# An antibody Fv against a helical face of a DUF6572 protein

The site posed a mixed chemical problem: its helices set greasy side chains beside acidic, basic and amide groups, so a binder had to cover hydrocarbon without leaving polar atoms unpaired. The target was a DUF6572 domain-containing protein from Reyranella sp., possibly a single domain of it. Nothing was tested at the bench; all structures and binding effects came from a model.

Target: MSIEQPNTIDFLAHDKKCRRAVLFISDHLDWEQDEDAHLELLQDKLNHYIWAIQHGKAGEAMPELKGLPVSIIVWGSHPLSDNAKKYYDLAKKRASELGFSLEFDLEGKSFGTR

Starting Fv: VH: QVQLQQSGPELVRPGVSVKISCKGSGHTFTDYYIHWVRQSHVKSLEWIGVISPKTGWTNYNQRFKGKATMTVDKSSSTAYLELARLTSEDSAIYYCSRSDYDEPGGLDYWGQGTTLTVSS VL: DIMLTQSPLSLPVSLGDQASISCRSSQGLLLPFGKLYIEWYLQKPGQSPKLLIYKTSNRESGVPDRFSGSGSGTDFILKISRVEAEDLGVYYCFQSNLLPYTFGGGTKLEIK

Folding the sequences together gives this model.
């Protein structure tokens, strides 16, 4: 699944090194094509992820994740545009206020050792 | 047809506990969260909490922690709300309702309500 | 917590009037520029609340098309194009985006 399916969790993993639950978004879309539509998809996807986090869906699917700190990692296929960077800066701050982290990982190079 | 049938009215003295039931029919009980909501003259509608009938997972409004305990019995398709150490401030109508298990959404079906009166 | 503030508290109307009920949230959804989804309920005297509108603008099955919801950010409106006697009662807005879930204080739609 991907960012285009707003009501699904694309991947769920236990990051044993960092002792956290990670919910992944697969964002294959190019920021140069329809930036406003892309932002709307990301917002809808993230809203669903936050709902899932609050309802303990990670721990329901993988019991070993119960009680762990939670991160959302967006696996992007394309570099962020300037507007997307501004959005992520604000979204990261809001996610921290809600008790979890939000990260962008271009082609998954930061997570799971390159 | 979807129905949430609640237990009848309760008149109790302060300091006791009460357990209200909510029996679901006409739908697959484990496909929906069960919510509890109270309605008082003073505070109108207040969300008490949510319980998963599939797993027993709960989340409580902080105002009701220690006061309210939610449970389910899957075999009878029944959810329960227990209220402890009752005072006159707990007098209200208590509703159960349901929401979709897989996505955010409204409370689409409601029980008829259970009136609780706590008298001295 | 997300606080929902409804206005007006009481809305006297004549049958056939258009009615508008406002709901304002104390904060935007979850993320900047994100959508806050709200629901609208009608509670008639002696009855349980009934769902009218979900996800801000979608009518629940069986709800007449004279009801419409709209809004964005923190400001949301329920409109009734031509009020009928069966529409009288108390309207509540509700959010199920962030726990704890919260209701507005209610708006009583009543005859002048």
């Amino acid at each position: 699944m991907s960012i285009e399916q707003p009501n699904t969790i694309d991947f769920l993993a236990h990051d044993k090194k960092c002792r956290r639950a990670v919910l992944f978004i697969s964002d294959h879309l190019d920021w140069e094509q329809d930036e406003d539509a892309h932002l709307e998809l990301l917002q809808d996807k993230l809203n669903h992820y936050i709902w899932a986090i609050q309802h303990g869906k990670a721990g329901e699917a993988m019991p070993e994740l119960k009680g762990l700190p939670v991160s959302i990692i967006v696996w992007g296929s394309h570099p962020l545009s300037d507007n997307a960077k501004k959005y992520y800066d604000l979204a990261k701050k809001r996610a921290s206020e809600l008790g979890f982290s939000l990260e962008f990982d271009l082609e998954g190079k930061s997570f799971g050792t390159r | 047809q979807v129905q949430l049938q609640q237990s009848g009215p309760e008149l109790v003295r302060p300091g006791v506990s009460v357990k209200i039931s909510c029996k679901g029919s006409g739908h697959t009980f484990t496909d929906y969260y069960i919510h509890w909501v109270r309605q008082s003259h003073v505070k109108s509608l207040e969300w008490i909490g949510v319980i998963s009938p599939k797993t027993g997972w709960t989340n409580y409004n902080q105002r009701f922690k220690g006061k309210a305990t939610m449970t389910v019995d899957k075999s009878s398709s029944t959810a329960y709300l227990e209220l402890a150490r009752l005072t006159s401030e707990d007098s209200a109508i208590y509703y159960c309702s349901r929401s979709d298990y897989d996505e955010p959404g409204g409370l689409d079906y409601w029980g008829q309500g259970t009136t609780l009166t706590v008298s001295s | 917590d997300i606080m929902l503030t409804q206005s007006p508290l009481s809305l006297p109307v004549s049958l056939g009037d258009q009615a508008s009920i406002s709901c304002r949230s104390s904060q935007g959804l979850l993320l900047p520029f994100g959508k806050l989804y709200i629901e609208w309920y009608l509670q008639k005297p002696g009855q349980s609340p009934k769902l009218l509108i979900y996800k801000t603008s979608n009518r629940e099955s069986g709800v007449p098309d004279r009801f419409s919801g709209s809004g964005s950010g923190t400001d949301f409106i329920l409109k009734i194009s031509r009020v009928e006697a069966e529409d009288l009662g108390v309207y509540y807005c509700f959010q199920s985006n962030l726990l704890p879930y919260t209701f507005g204080g209610g708006t009583k739609l009543e005859i002048k």

H: and L: mark the binder's heavy and light chains, each numbered sequentially; unprefixed residues belong to the target. Each step modified the template, the best design so far. Substitutions came in groups, so their individual effects could only be inferred.

## Step 1

With L:p.Leu29Ser, L:p.Phe33Ile, L:p.Lys35Arg and L:p.Leu99Val, computed binding went up. In CDR-L1, L:Phe33 had only grazed the target, whereas isoleucine settled against Leu46, Ile50, Ala91, Arg94 and Ala95, probably burying more nonpolar surface. L:Lys35 had paired with Glu40; arginine lay against that residue, formed a salt bridge with Asp44 and hydrogen-bonded to Asn47 through its backbone. L:Ser29 added a backbone bond to Arg94, while L:Val99 in CDR-L3 kept Gln54 but released His55. This became the template.

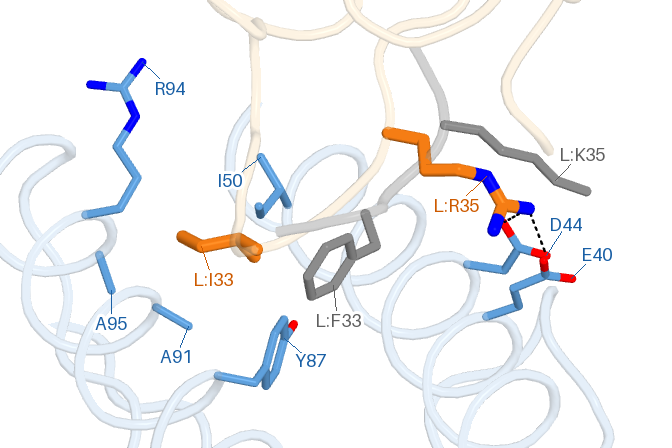
L:p.Phe33Ile and L:p.Lys35Arg near Glu40, Asp44, Ile50 and Arg94, with the old binder overlaid on the new pose (old side chains gray, new orange, target blue). The close-ups each come from a single predicted structure, whose polar contacts are dashed; the description keeps to bonds found in a majority of the models.

## Step 2

H:p.Trp57Pro, H:p.Glu103Tyr and L:p.Gln27Tyr sent computed binding far down, leaving no reliable pose. H:Trp57 in CDR-H2 had covered His55 and Gly56, while the other positions contributed little contact. Replacing a broad ring with backbone-constraining proline was the likeliest cause.

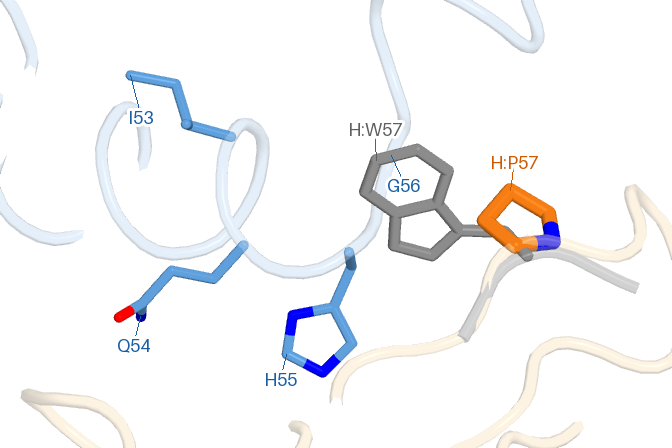
H:p.Trp57Pro overlaid on the earlier pose, beside Gln54, His55 and Gly56.

## Step 3

After H:p.Asp100Glu, L:p.Leu30Thr and L:p.Ile33Thr, computed binding went down. L:Thr30 lost leucine's contact with Ile50, and L:Thr33 merely brushed Asn47 and Ile50, probably too small and polar for the patch isoleucine had filled. H:Glu100 stayed as peripheral as the aspartate.

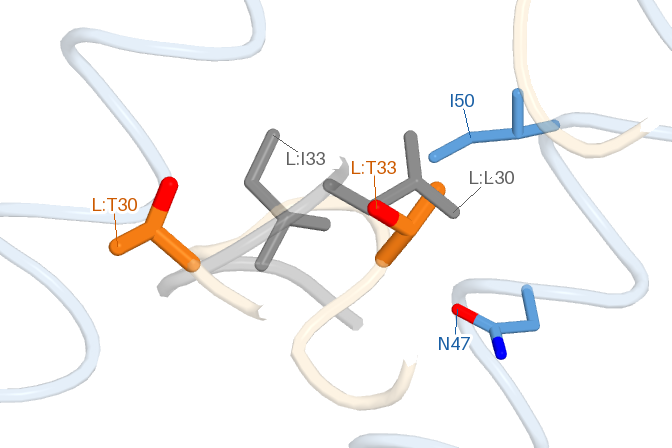
L:p.Ile33Thr and L:p.Leu30Thr near Asn47 and Ile50, with the old binder overlaid on the new pose.

## Step 4

The combination of H:p.Tyr33Asp, H:p.Pro104Phe and L:p.Gly34Asp drove computed binding sharply down. The complex could not be placed with confidence. H:Tyr33 in CDR-H1 had both rested on and hydrogen-bonded to His55 and Lys57, a double role that short aspartate seemed unlikely to fill. H:Pro104, which had met Trp51, and the marginal L:Gly34 also gained bulk.

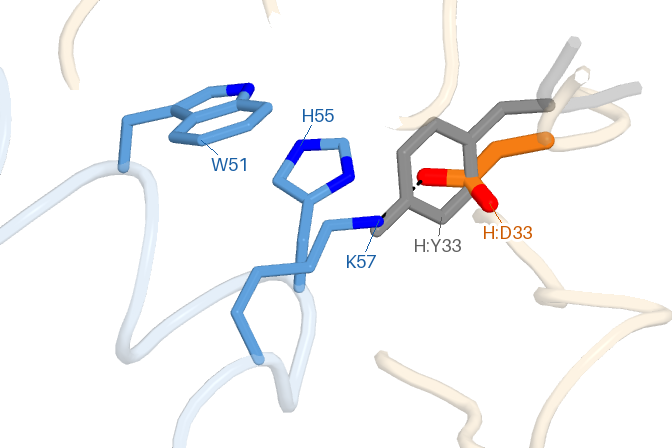
H:p.Tyr33Asp with Trp51, His55 and Lys57.

## Step 5

For H:p.Trp57Asn, H:p.Tyr101Trp, L:p.Pro32Tyr and L:p.Arg35Asn, computed binding went a long way down. H:Asn57 no longer covered His55, L:Tyr32 lost proline's contacts with Gln43 and Leu90, and uncharged L:Asn35 gave up the Asp44 salt bridge. H:Trp101 in CDR-H3 still lay against Glu60 but no longer hydrogen-bonded to it. Both chains thus appeared to loosen.

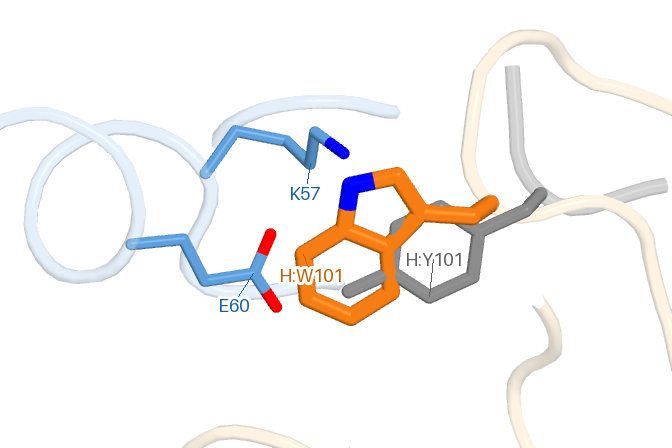
H:p.Tyr101Trp beside Lys57 and Glu60.

## Step 6

H:p.Thr55Tyr, H:p.Tyr101His, H:p.Pro104Ile and L:p.Leu98Arg took computed binding steeply down. H:Thr55 and H:Tyr101 had met Glu60, H:Pro104 had met Trp51, and L:Leu98 had touched the target's own Leu98. Without a trustworthy pose, the damaging change could not be identified.

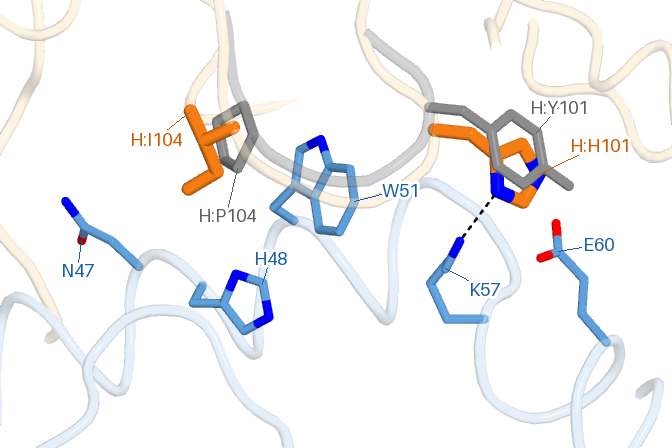
H:p.Tyr101His and H:p.Pro104Ile with Trp51, Lys57 and Glu60.

## Step 7

When L:p.Pro32Leu, L:p.Ile33Ser and L:p.Tyr37His were introduced, computed binding went down heavily. L:Leu32 and L:Ser33 only skimmed Gln43, abandoning the surface around Leu90 and Ile50, and L:His37 lost tyrosine's bond to Asp44. New contacts between L:Tyr101 and His55 did not compensate. A small hydroxyl side chain again seemed a poor replacement for L:Ile33.

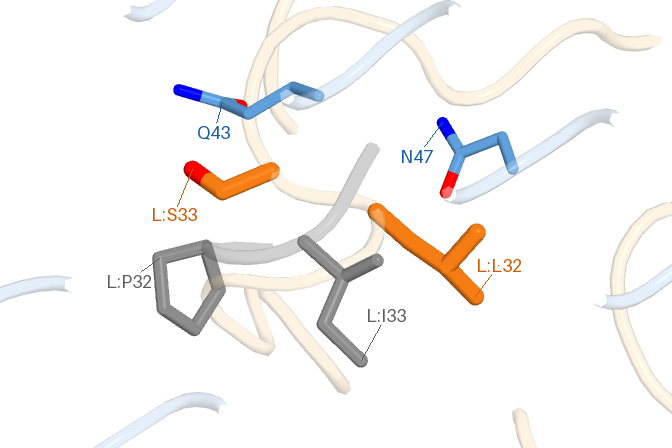
L:p.Ile33Ser and L:p.Pro32Leu near Gln43 and Asn47, with the old binder overlaid on the new pose.

## Step 8

Under L:p.Ser29Thr, L:p.Tyr37Leu and L:p.Leu98Arg, computed binding went down. L:Arg98 retained Leu98, added Ile50 and hydrogen-bonded to Asn47. However, the bonds from L:Ser29 to Arg94 and L:Tyr37 to Asp44 disappeared, and L:Ile33 left Leu46. A general loosening of CDR-L1 may have outweighed the gain.

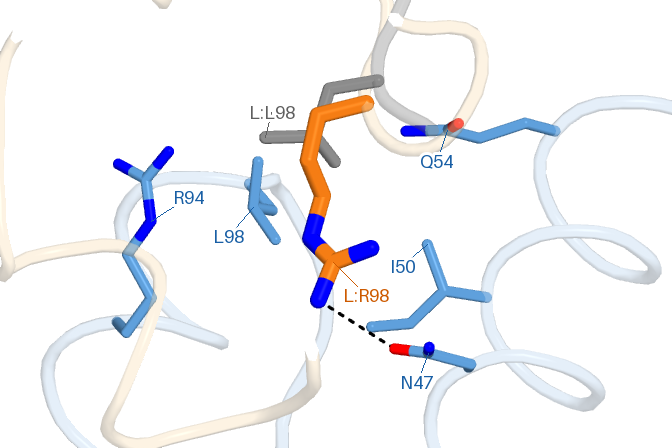
L:p.Leu98Arg among Asn47, Ile50 and Leu98.

## Step 9

H:p.Tyr101Trp, L:p.Ser29Gln, L:p.Leu31Ala and L:p.Pro32Thr left computed binding about level, and the template was retained. H:Trp101 again lost the Glu60 hydrogen bond but kept its backbone bond to Lys57. L:Gln29 and L:Thr32 relinquished Arg94, which L:Ala31, like leucine, scarcely reached, while L:Tyr101 gained His55. The contacts did not explain why so little changed, but the lost ones appeared dispensable here.

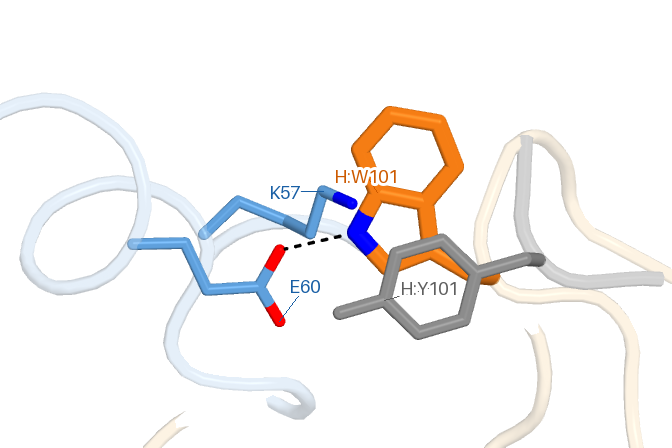
H:p.Tyr101Trp next to Lys57 and Glu60.

## Step 10

Following L:p.Arg35His, L:p.Asn97Asp and L:p.Leu98Ile, computed binding went down. Shorter and mostly neutral, L:His35 held none of arginine's contacts, plausibly leaving Glu40 and Asp44 without a countercharge. L:Asp97 lost a backbone bond to Gln54, and L:Ile33 slipped from Leu46, Tyr87 and Arg94. L:Ile98 preserved the Leu98 contact.

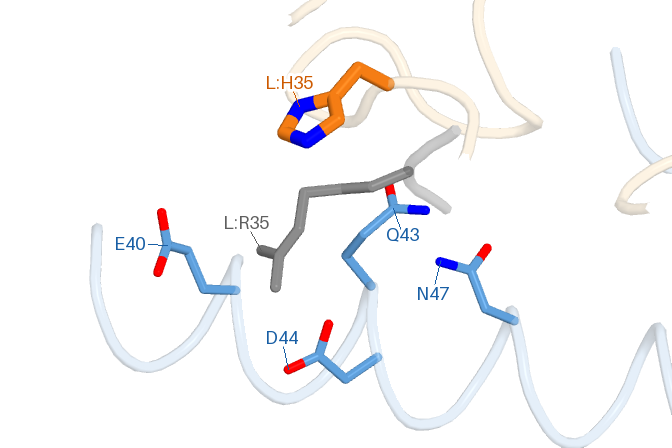
L:p.Arg35His with Glu40, Gln43, Asp44 and Asn47.

## Step 11

H:p.Tyr33Lys, L:p.Arg35Gln and L:p.Tyr37Phe brought computed binding far down. No dependable pose emerged. Lysine put a positive charge where a ring had rested on Lys57, and the light-chain changes removed the charge and hydroxyl that had engaged Asp44. Either could have contributed.

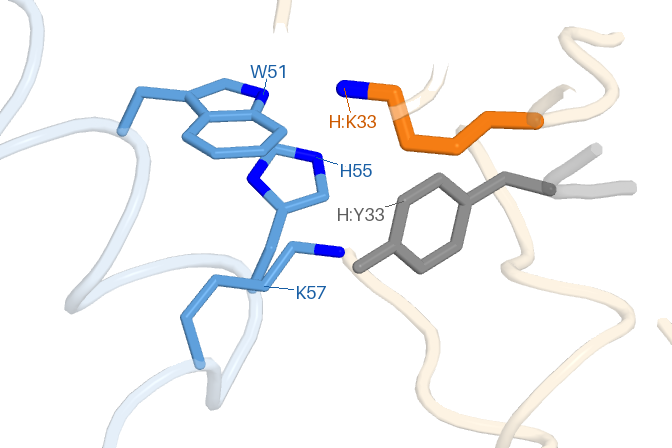
H:p.Tyr33Lys near Trp51, His55 and Lys57.

## Step 12

With H:p.Val50Leu, H:p.Glu103His, L:p.Ser29Arg and L:p.Tyr37Asn, computed binding went sharply down, and the pose became uncertain. The heavy-chain positions had hardly met the target. L:Ser29 had bonded to Arg94, which an arginine might repel, and L:Tyr37 to Asp44, but the cause remained unresolved.

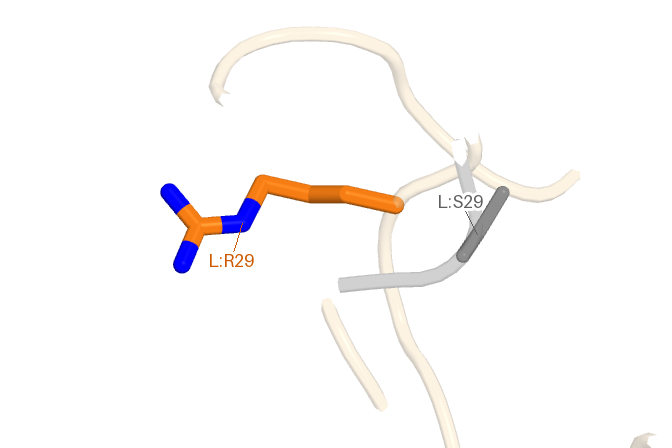
L:p.Ser29Arg, with no target residue close enough to draw.

## Step 13

H:p.Trp57Tyr, L:p.Leu31Gln and L:p.Asn97Thr moved computed binding up. H:Tyr57 still covered His55 and Gly56, extended onto Gln54 and hydrogen-bonded to the backbone of Ile53 and Gln54; its hydroxyl probably suited this helix end. L:Gln31 lay along Arg94 and bonded to it, where leucine had only grazed. L:Ile33 also reached Leu98, and L:Arg35 bonded to Gln43. The hydrogen bonds from L:Asn97 to Gln54, L:Ile33 to Tyr87 and L:Tyr37 to Asp44 were lost, apparently affordably. This became the template.

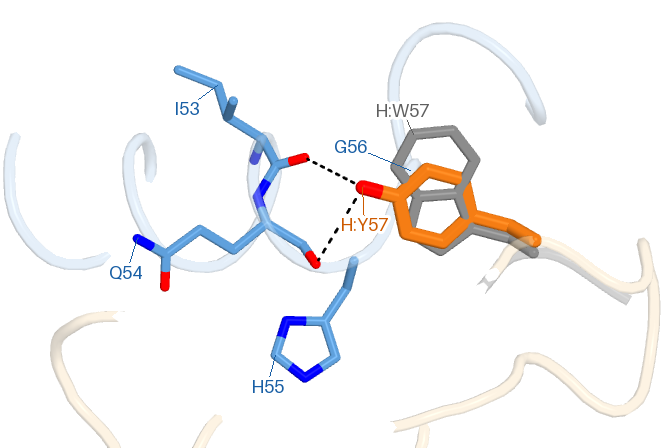
H:p.Trp57Tyr against Ile53, Gln54, His55 and Gly56.

## Step 14

On making H:p.Tyr33Asn, L:p.Gln27Glu and L:p.Ile33Phe, computed binding went steeply down. L:Phe33 spread further than isoleucine, reaching Tyr87, Ala91 and Phe100. Yet H:Asn33 lost Lys57 and nearly all contact with His55, L:Glu27 and L:Gln31 made no bond to Arg94, and L:Arg35 lost its Glu40 salt bridge. Wider nonpolar contact seemingly could not offset these losses.

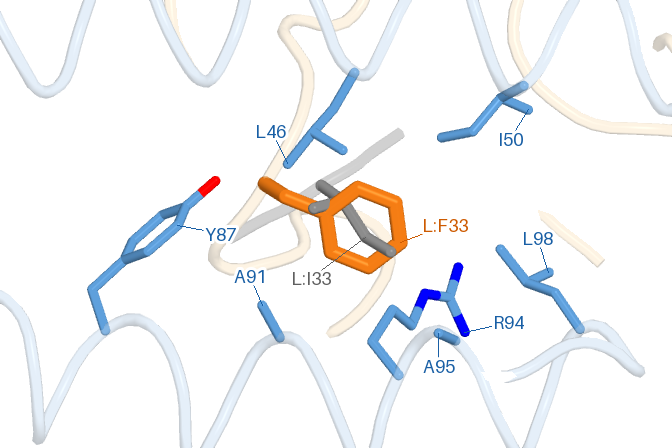
L:p.Ile33Phe among Leu46, Ile50, Tyr87, Ala91 and Phe100.

## Step 15

H:p.Tyr57Arg, L:p.Ile33Arg, L:p.Tyr37Arg and L:p.Leu98Ile pushed computed binding far down, with no credible pose. Arginines replaced the ring over His55, the lightly engaged L:Tyr37 and the isoleucine in the greasy patch. Burying a charge next to Arg94 was plausibly costly, whereas L:Ile98 had previously kept its Leu98 contact.

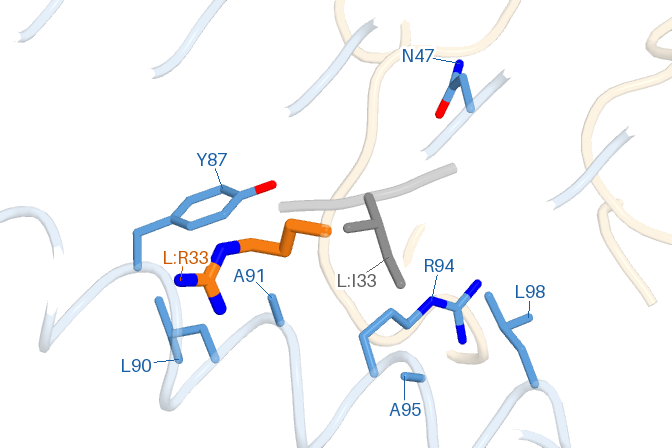
L:p.Ile33Arg overlaid on the earlier pose, near Tyr87, Ala91, Arg94 and Leu98.

## The final design

The best design was that of step 13, which also carried the substitutions of step 1. Its computed binding was far above the starting level, and its interface was modelled with confidence.

Final Fv: VH: QVQLQQSGPELVRPGVSVKISCKGSGHTFTDYYIHWVRQSHVKSLEWIGVISPKTGYTNYNQRFKGKATMTVDKSSSTAYLELARLTSEDSAIYYCSRSDYDEPGGLDYWGQGTTLTVSS VL: DIMLTQSPLSLPVSLGDQASISCRSSQGSLQPIGRLYIEWYLQKPGQSPKLLIYKTSNRESGVPDRFSGSGSGTDFILKISRVEAEDLGVYYCFQSTLVPYTFGGGTKLEIK

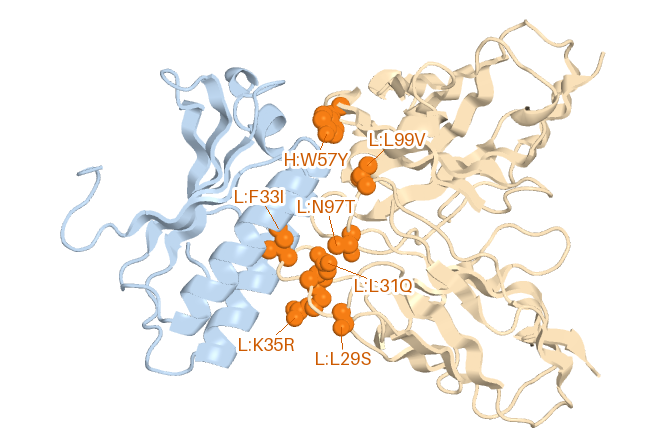
The whole final complex, with the target pale blue, the binder pale orange and side chains that differ from the start as orange spheres.

## What the target wanted

On the light chain, the predictions favored a branched hydrophobe at L:Ile33, between Leu46, Ile50, Ala95 and Leu98, and a long cation at L:Arg35, facing Glu40 and Asp44. Neutral amides at L:Gln27 and L:Gln31 suited Arg94. On the heavy chain, they favored rings that could also hydrogen-bond: H:Tyr33 at His55 and Lys57, and H:Tyr57 over the backbone from Ile53 to Gly56. H:Tyr101 held Lys57 and Glu60, although tryptophan appeared tolerable there.

The predictions disfavored polar or charged replacements for L:Ile33, short neutral ones for L:Arg35, and loss of the ring at H:Tyr33 or H:Tyr57. Every group that altered L:Tyr37 also lowered computed binding, although its final contacts were slight. No substitution was tested alone, so these preferences remained inferences.